Interviewer: The target is ribosome-binding factor A from Candidatus Tectomicrobia: MTSYRPARVGELIQAELAQLLLKELKDPRLELTTISHVEVAPDFHHARVYISRMGSAEDQENALAGFQRATGFIRGRLGKRLKLRYVPKLEFVIDTGIAYGVRISSILNELVPQEQDDDPET

The starting antibody Fv, numbered sequentially along each chain, is: VH: EVQLVESGGGLVQPGRSLRLSCAASGFTFSFYRMHWVRQAPGKGLEWVSGIGTSSDITDYADSVKGRFTISRDNAKNSLYLQMNSLRAEDTALYYCAKAFLVPGESLNFMDYWGQGTLVTVSS VL: DIQMTQSPSSLSASVGDRVTITCRASQSVDNRVNWFQHKPGKAPKLLIYGASNLQSGVPSRFSGSGSGTDFTLTISSLQPEDFATYYCQQDNFWLPYTFGQGTKLEIK

Predicted starting complex, target first:
Amino acid sequence: MTSYRPARVGELIQAELAQLLLKELKDPRLELTTISHVEVAPDFHHARVYISRMGSAEDQENALAGFQRATGFIRGRLGKRLKLRYVPKLEFVIDTGIAYGVRISSILNELVPQEQDDDPET
Amino acid sequence: EVQLVESGGGLVQPGRSLRLSCAASGFTFSFYRMHWVRQAPGKGLEWVSGIGTSSDITDYADSVKGRFTISRDNAKNSLYLQMNSLRAEDTALYYCAKAFLVPGESLNFMDYWGQGTLVTVSS
Amino acid sequence: DIQMTQSPSSLSASVGDRVTITCRASQSVDNRVNWFQHKPGKAPKLLIYGASNLQSGVPSRFSGSGSGTDFTLTISSLQPEDFATYYCQQDNFWLPYTFGQGTKLEIK
Repeated sequence: MTSYRPARVGELIQAELAQLLLKELKDPRLELTTISHVEVAPDFHHARVYISRMGSAEDQENALAGFQRATGFIRGRLGKRLKLRYVPKLEFVIDTGIAYGVRISSILNELVPQEQDDDPET
Repeated sequence: EVQLVESGGGLVQPGRSLRLSCAASGFTFSFYRMHWVRQAPGKGLEWVSGIGTSSDITDYADSVKGRFTISRDNAKNSLYLQMNSLRAEDTALYYCAKAFLVPGESLNFMDYWGQGTLVTVSS
Repeated sequence: DIQMTQSPSSLSASVGDRVTITCRASQSVDNRVNWFQHKPGKAPKLLIYGASNLQSGVPSRFSGSGSGTDFTLTISSLQPEDFATYYCQQDNFWLPYTFGQGTKLEIK
């Protein structure tokens, strides 16, 4: 029951964030962003939010900053809409489209050129 | 090329403070979690502290909670460790490490490390 | 805290030998175990992440396996550059990261 609950809360947060992006978050830095996945810690105090953003590394960095600035507003809306007793702290993480051991679909690569951090060449 | 360069180590008396710095280059610093890991003389690796992509998500090993504070300045591509109330057992080589998160798999690992900065705490 | 216990603490081996190092977690960590190589005077180097995934640039003679509580690092044919100390390490969402105590691999 408890371990199943963090994954469920993650799904609910992901759905609500998608709605907020569509309807309420008007910061231009958040254009062309989607919420790819949300992971909730077992104690429900922290959540990791993966952000997919088409564009350059600068576009992705600006999107990350935009989400970080909006975290208070986002947490307030999540608390009200999901009726959570405790709204987790949110860590926003850029999904660069390049998995360390798994490549994300070439469809994403066709839509927007992606900048990567250096992979190790050791 | 990812580079992490630690500095600020030195010899210090017990009870005193030091601030370590790590200068990062070759990647977009703000995208990644960062960590401090230490190795005491003749001992193994010990994770010390980690910080999320923003400065308000932090974790600490029990041995340093309340004494050490991790922070970052994304504009300066820099990671910091403020070490207060130092003890002899804090003597170690301190490494800065960059983490990578695998999207969708929730794997989080330290893929690049600096060369370390030596902290010696002794009377 | 999750404790990681490595076995053996040290071993001696010859070039060409097959070597196995094990790591046991005090509770299940799923596949959240990484393996590092550490040579004196050098930064630690990631070998294996997520129990079994080989890091880019690491020779294929290194492999990892396991899940839950029991994990293994295998070197199929030792090379001279492989003499080092090896660490397993659990990574976790919010629990402290913990390393095993290390396994020193020495020339016989």

Designer: All structures and outcomes here are computed predictions rather than measurements, and real binding may differ.

Interviewer: What happens in the first round, with heavy-chain L101A+E105D+S106G?

Designer: In CDR-H3, L101 rests against target R48 and V93, E105 grazes target E39, and S106 hydrogen-bonds to that glutamate. The variant is superior by the score and becomes the running best. A101 now meets target Y50, while D105 and G106 make backbone hydrogen bonds with E39. Light-chain F93 gains target V40, and heavy-chain F31 loses target L64. Smaller side chains may let the loop settle closer, though no single substitution can take the credit.

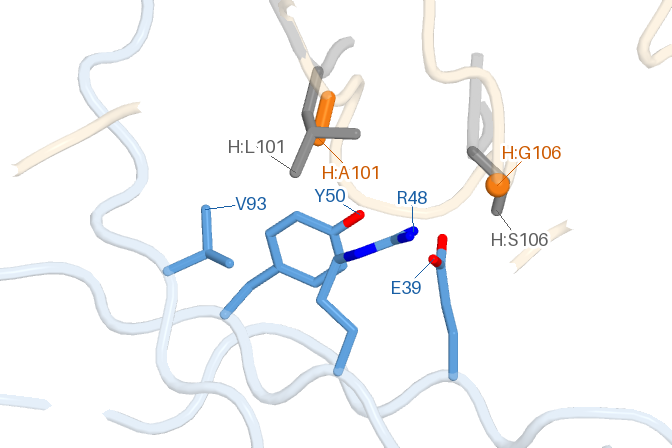
Heavy-chain L101A+S106G near target E39, R48, Y50 and V93, with old side chains gray, new ones orange and target residues blue. Dashes in these pictures mark polar contacts in a single prediction; the text follows the consensus of the predictions, so the two can differ.

Interviewer: And heavy-chain T28Y+T53H on that design?

Designer: T28 in CDR-H1 touches target E61, and T53 in CDR-H2 makes backbone hydrogen bonds with target E91 and F92. The pair is predicted to impair binding severely and is dropped. The antibody has no reliable placement, so new contacts are unknown. A ring at 53 might crowd the target strand, but either change could be responsible.

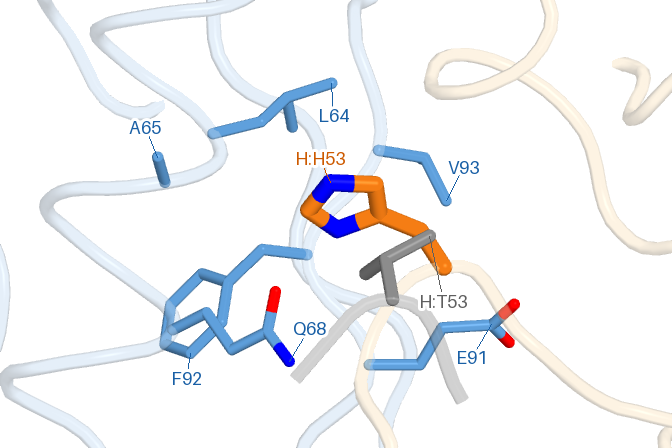
Heavy-chain T53H near target Q68, E91 and F92.

Interviewer: What about heavy-chain G106Y+L107F+N108R?

Designer: G106 has its backbone bond with target E39, L107 has no lasting partner, and N108 brushes target R48. This version is far inferior by the score, and no trustworthy complex emerges. Plausibly the loop cannot accommodate so much bulk, or the new arginine repels R48.

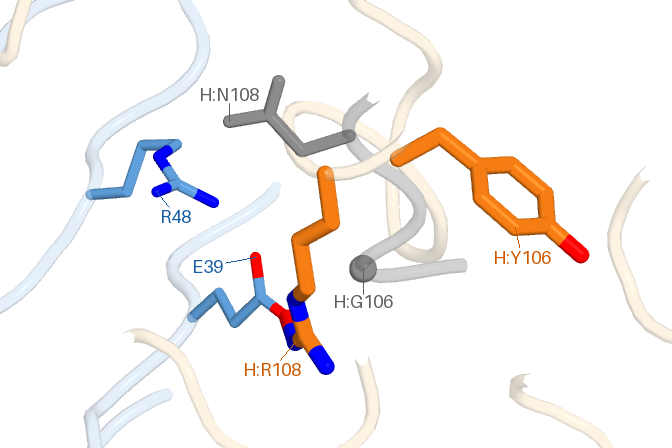
Heavy-chain G106Y+N108R beside target E39 and R48.

Interviewer: How does heavy-chain R33E+D105Q fare?

Designer: R33 in CDR-H1 forms a salt bridge with target E91 but lies near the equally positive target R48. D105 has a backbone bond with target E39. These substitutions are predicted to improve binding, and both carry forward. E33 bridges to R48 and still contacts E91 despite their shared charge, while Q105 keeps the backbone bond. Pairing with R48 may be the better trade, and removing a negative charge near E39 may also help. The round cannot separate the two.

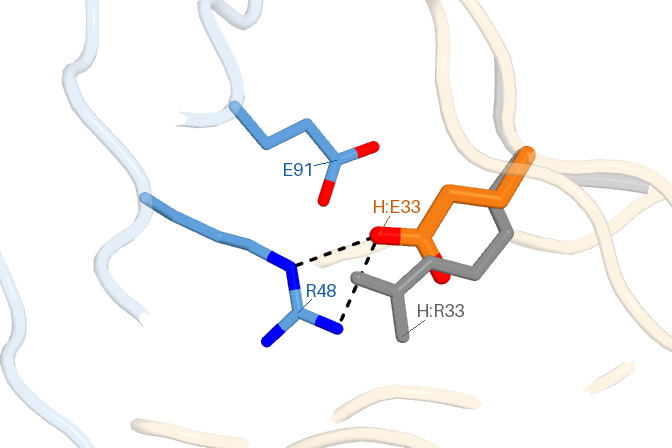
Heavy-chain R33E with target R48 and E91.

Interviewer: What does heavy-chain I57L do?

Designer: I57, in CDR-H2, lies against target E91. Leucine is superior by the score and joins the running best. It reaches target K89 as well as E91. Moving the branch farther from the backbone probably fits the hydrocarbon stems of those charged side chains better.

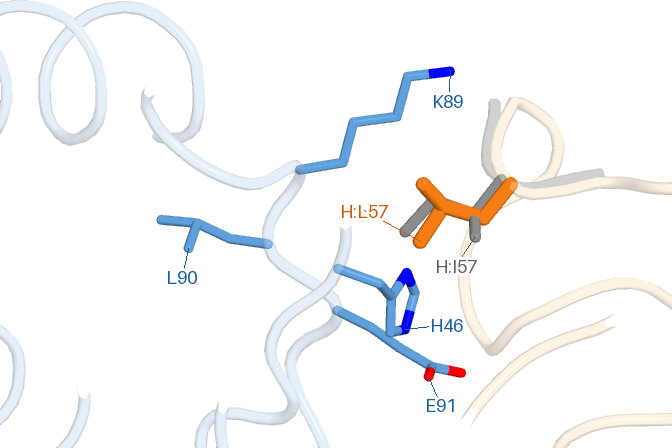
Heavy-chain I57L beside target K89 and E91.

Interviewer: And heavy-chain F109Y with light-chain Y49N?

Designer: Both original rings, one from CDR-H3 and one from the light-chain framework, press on target Y100. The combination is predicted to impair binding and is set aside. Neither replacement holds a contact, and heavy-chain D111 loses its hydrogen bond to Y100. That tyrosine seems to favor its existing aromatic neighbors.

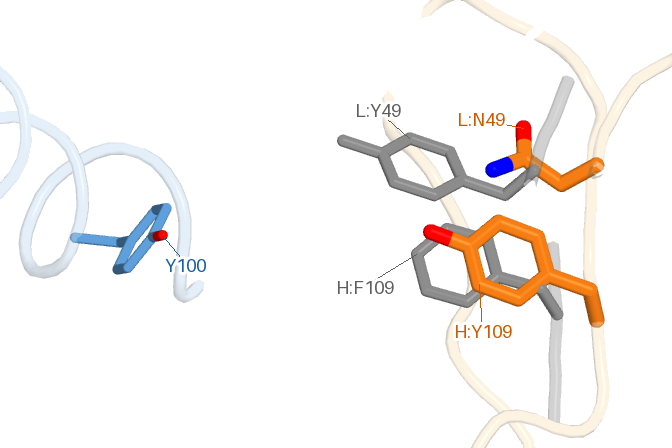
Heavy-chain F109Y and light-chain Y49N around target Y100.

Interviewer: What comes of heavy-chain P103G?

Designer: P103 sits against target Y50 and D95. By the score, glycine is far inferior. It only skims those residues, the antibody shifts, and heavy-chain G104 and Q105 lose their backbone bonds with target E39. A new salt bridge from light-chain R32 to E39 does not compensate. Proline likely supplies both a packing surface and the stiffness that aligns the loop.

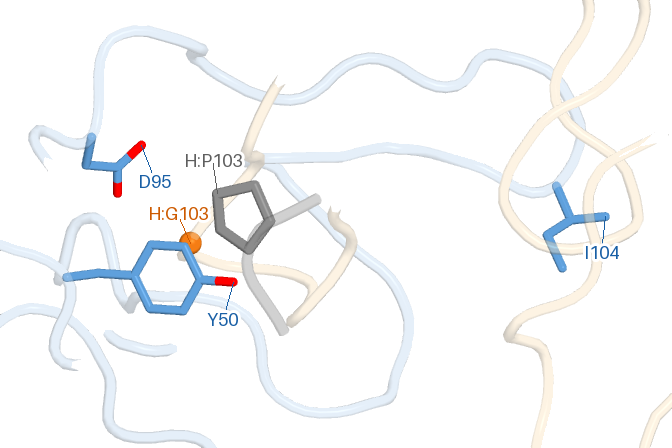
Heavy-chain P103G near target Y50 and D95.

Interviewer: How about heavy-chain F31L+F100N+P103V?

Designer: F31 in CDR-H1 nestles among target Q60, E61, L64 and I94. F100 touches target Y100, and P103 meets target Y50 and D95. Together the substitutions are predicted to impair binding greatly. In a shifted complex, L31 retains only Q60 and E61, N100 leaves Y100, and V103 keeps the proline's partners while adding target S36. Losing two aromatic rings probably costs hydrophobic packing, though losing the proline could matter too.

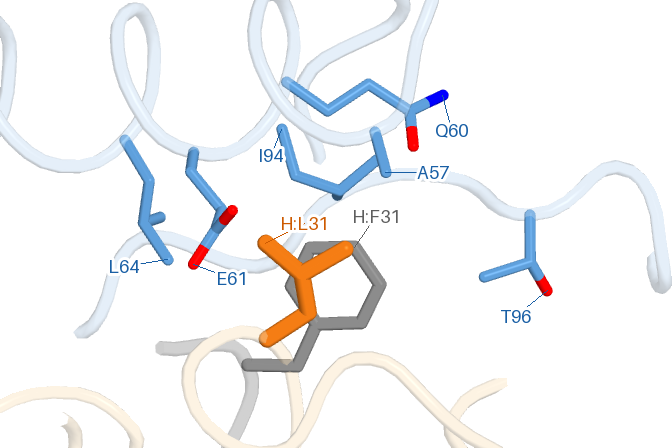
Heavy-chain F31L among target Q60, E61, L64 and I94.

Interviewer: What happens with heavy-chain S54N+V102W+D111G?

Designer: S54 contacts target Q68, V102 lightly touches target E39 and Y50, and D111 leans on and hydrogen-bonds to target Y100. The result is far inferior by the score. The antibody docks differently, with N54 adding a bond to the backbone of target L90, W102 reaching Y100, and G111 out of contact. The new contacts apparently cannot make up for the lost arrangement.

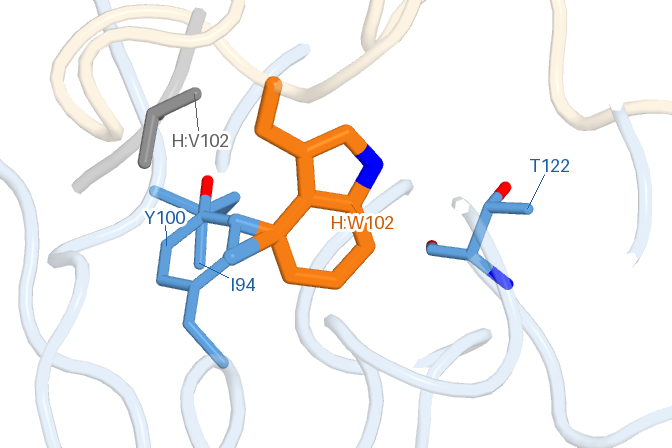
Heavy-chain V102W near target I94 and Y100, with the old binder overlaid on the new pose.

Interviewer: And heavy-chain T28Y+S30Y+D111V?

Designer: T28 touches target E61, S30 hydrogen-bonds to it, and D111 engages target Y100. This set is predicted to impair binding sharply. Y28 meets target A57, and Y30 contacts target E61, L64 and Q68. However, the antibody shifts, and heavy-chain F100, F109 and V111 all lack contact with Y100. The larger rings may lever it away, or the valine may unsettle that site.

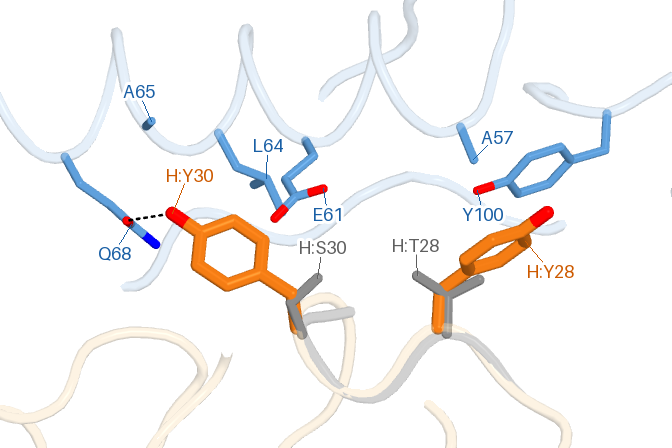
Heavy-chain T28Y+S30Y near target A57, E61, L64 and Q68, with the old binder overlaid on the new pose.

Interviewer: What about heavy-chain F31A+G52S?

Designer: F31 spans target Q60, E61, L64 and I94, while G52 in CDR-H2 just reaches target E91. The pair is far inferior by the score, with too uncertain a placement to read contacts. Alanine probably leaves a gap, although serine might also crowd the neighboring strand.

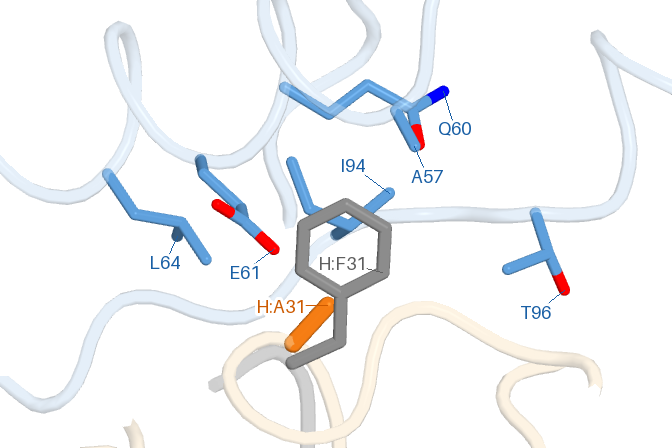
Heavy-chain F31A with target Q60, E61, L64 and I94.

Interviewer: How does heavy-chain F109M turn out?

Designer: F109 rests on target Y100. Methionine is predicted to impair binding strongly. It finds no stable partner, and light-chain Q55 loses its hydrogen bond to Y100. Since tyrosine also lost contact here, albeit alongside another substitution, the position seems to suit a flat ring without a hydroxyl.

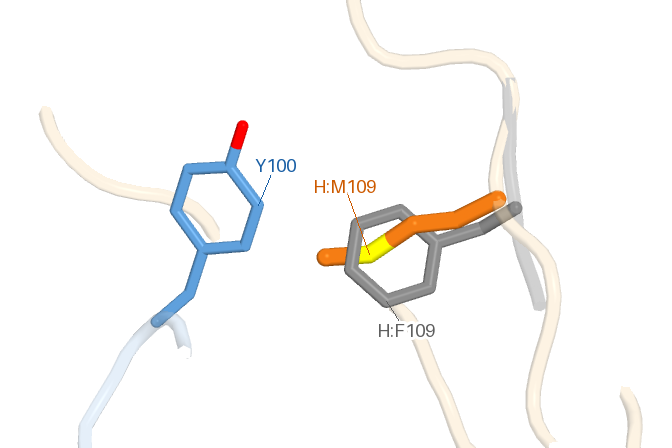
Heavy-chain F109M beside target Y100.

Interviewer: And heavy-chain F31L by itself?

Designer: Again F31 starts against target Q60, E61, L64 and I94. Leucine is inferior by the score. It misses L64 while keeping the others, suggesting that the ring's reach matters as well as its hydrophobicity.

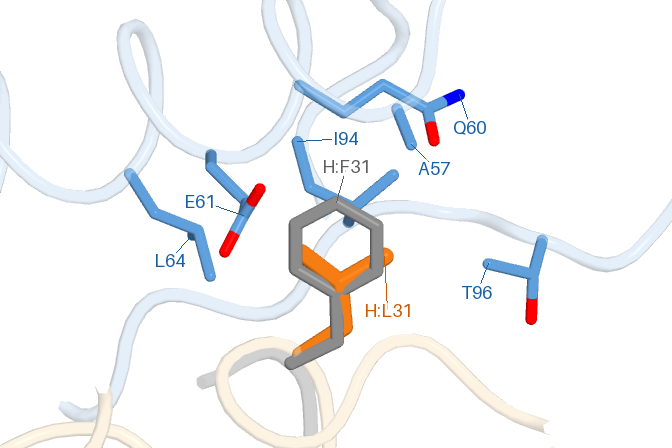
Heavy-chain F31L near target Q60, E61, L64 and I94.

Interviewer: What does light-chain Q55I do?

Designer: Q55, in CDR-L2, touches and hydrogen-bonds to target Y100. Predicted binding is about unchanged, so the running best stays. I55 has no persistent contact, and heavy-chain D111 also loses its bond to Y100. The contacts don't explain this tolerance, though those hydrogen bonds may simply contribute little.

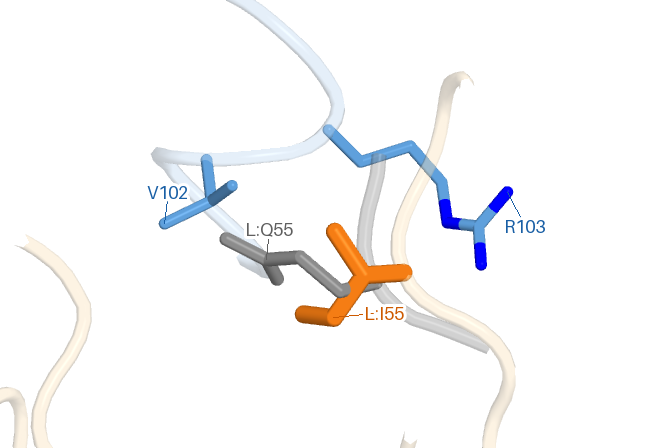
Light-chain Q55I with target V102 and R103, with the old binder overlaid on the new pose.

Interviewer: What about heavy-chain L57W+F100G?

Designer: L57 lies along target K89 and E91, and F100 against target Y100. The variant is far inferior by the score and cannot be placed with confidence. Tryptophan may be too large, while glycine removes a ring and could loosen CDR-H3.

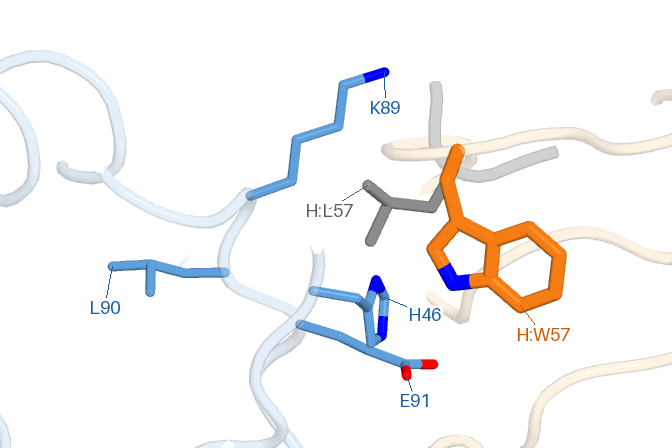
Heavy-chain L57W near target K89 and E91, with the variant overlaid on the earlier design's pose.

Interviewer: Which design is best overall?

Designer: The one carrying heavy-chain R33E+I57L+L101A+E105Q+S106G, from rounds one, four and five. It is far superior to the start by the score, and its interface is confidently predicted: VH: EVQLVESGGGLVQPGRSLRLSCAASGFTFSFYEMHWVRQAPGKGLEWVSGIGTSSDLTDYADSVKGRFTISRDNAKNSLYLQMNSLRAEDTALYYCAKAFAVPGQGLNFMDYWGQGTLVTVSS VL: DIQMTQSPSSLSASVGDRVTITCRASQSVDNRVNWFQHKPGKAPKLLIYGASNLQSGVPSRFSGSGSGTDFTLTISSLQPEDFATYYCQQDNFWLPYTFGQGTKLEIK

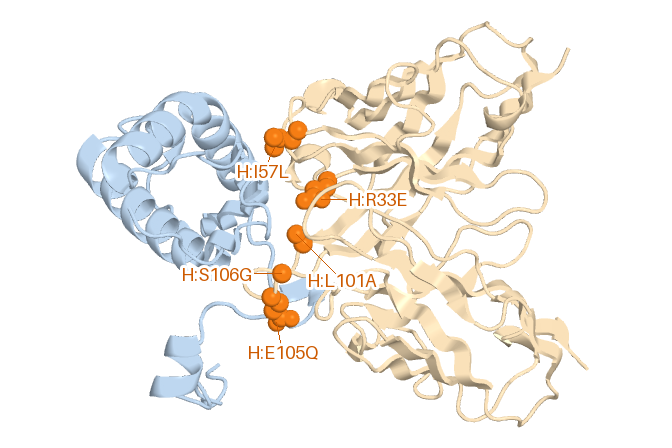
The whole final complex, with the target pale blue, the binder pale orange and side chains that differ from the start as orange spheres.

Interviewer: So what does this target want from a binder?

Designer: The predictions favor aromatic packing at two sites: heavy-chain F31 against target L64 and I94, and heavy-chain F100 and F109 with light-chain Y49 around target Y100. Single substitutions support F31 and F109 most directly. Light-chain F93 and W94 also cover the area around target H46, but remain untested.

Along the target's strands, the favored heavy-chain residues are leucine at 57 against target K89 and E91, and proline at 103 against target Y50 and D95. Combined substitutions also point to glutamate at 33 facing target R48, small residues at 101 and 106, and neutral glutamine at 105, with the loop making backbone bonds to target E39.

The predictions disfavor shrinking those aromatic side chains, replacing the proline with glycine and, less certainly, adding bulk at heavy-chain 28, 53 or 106 to 108. Extra contacts are not expected to help when they come with a displaced antibody.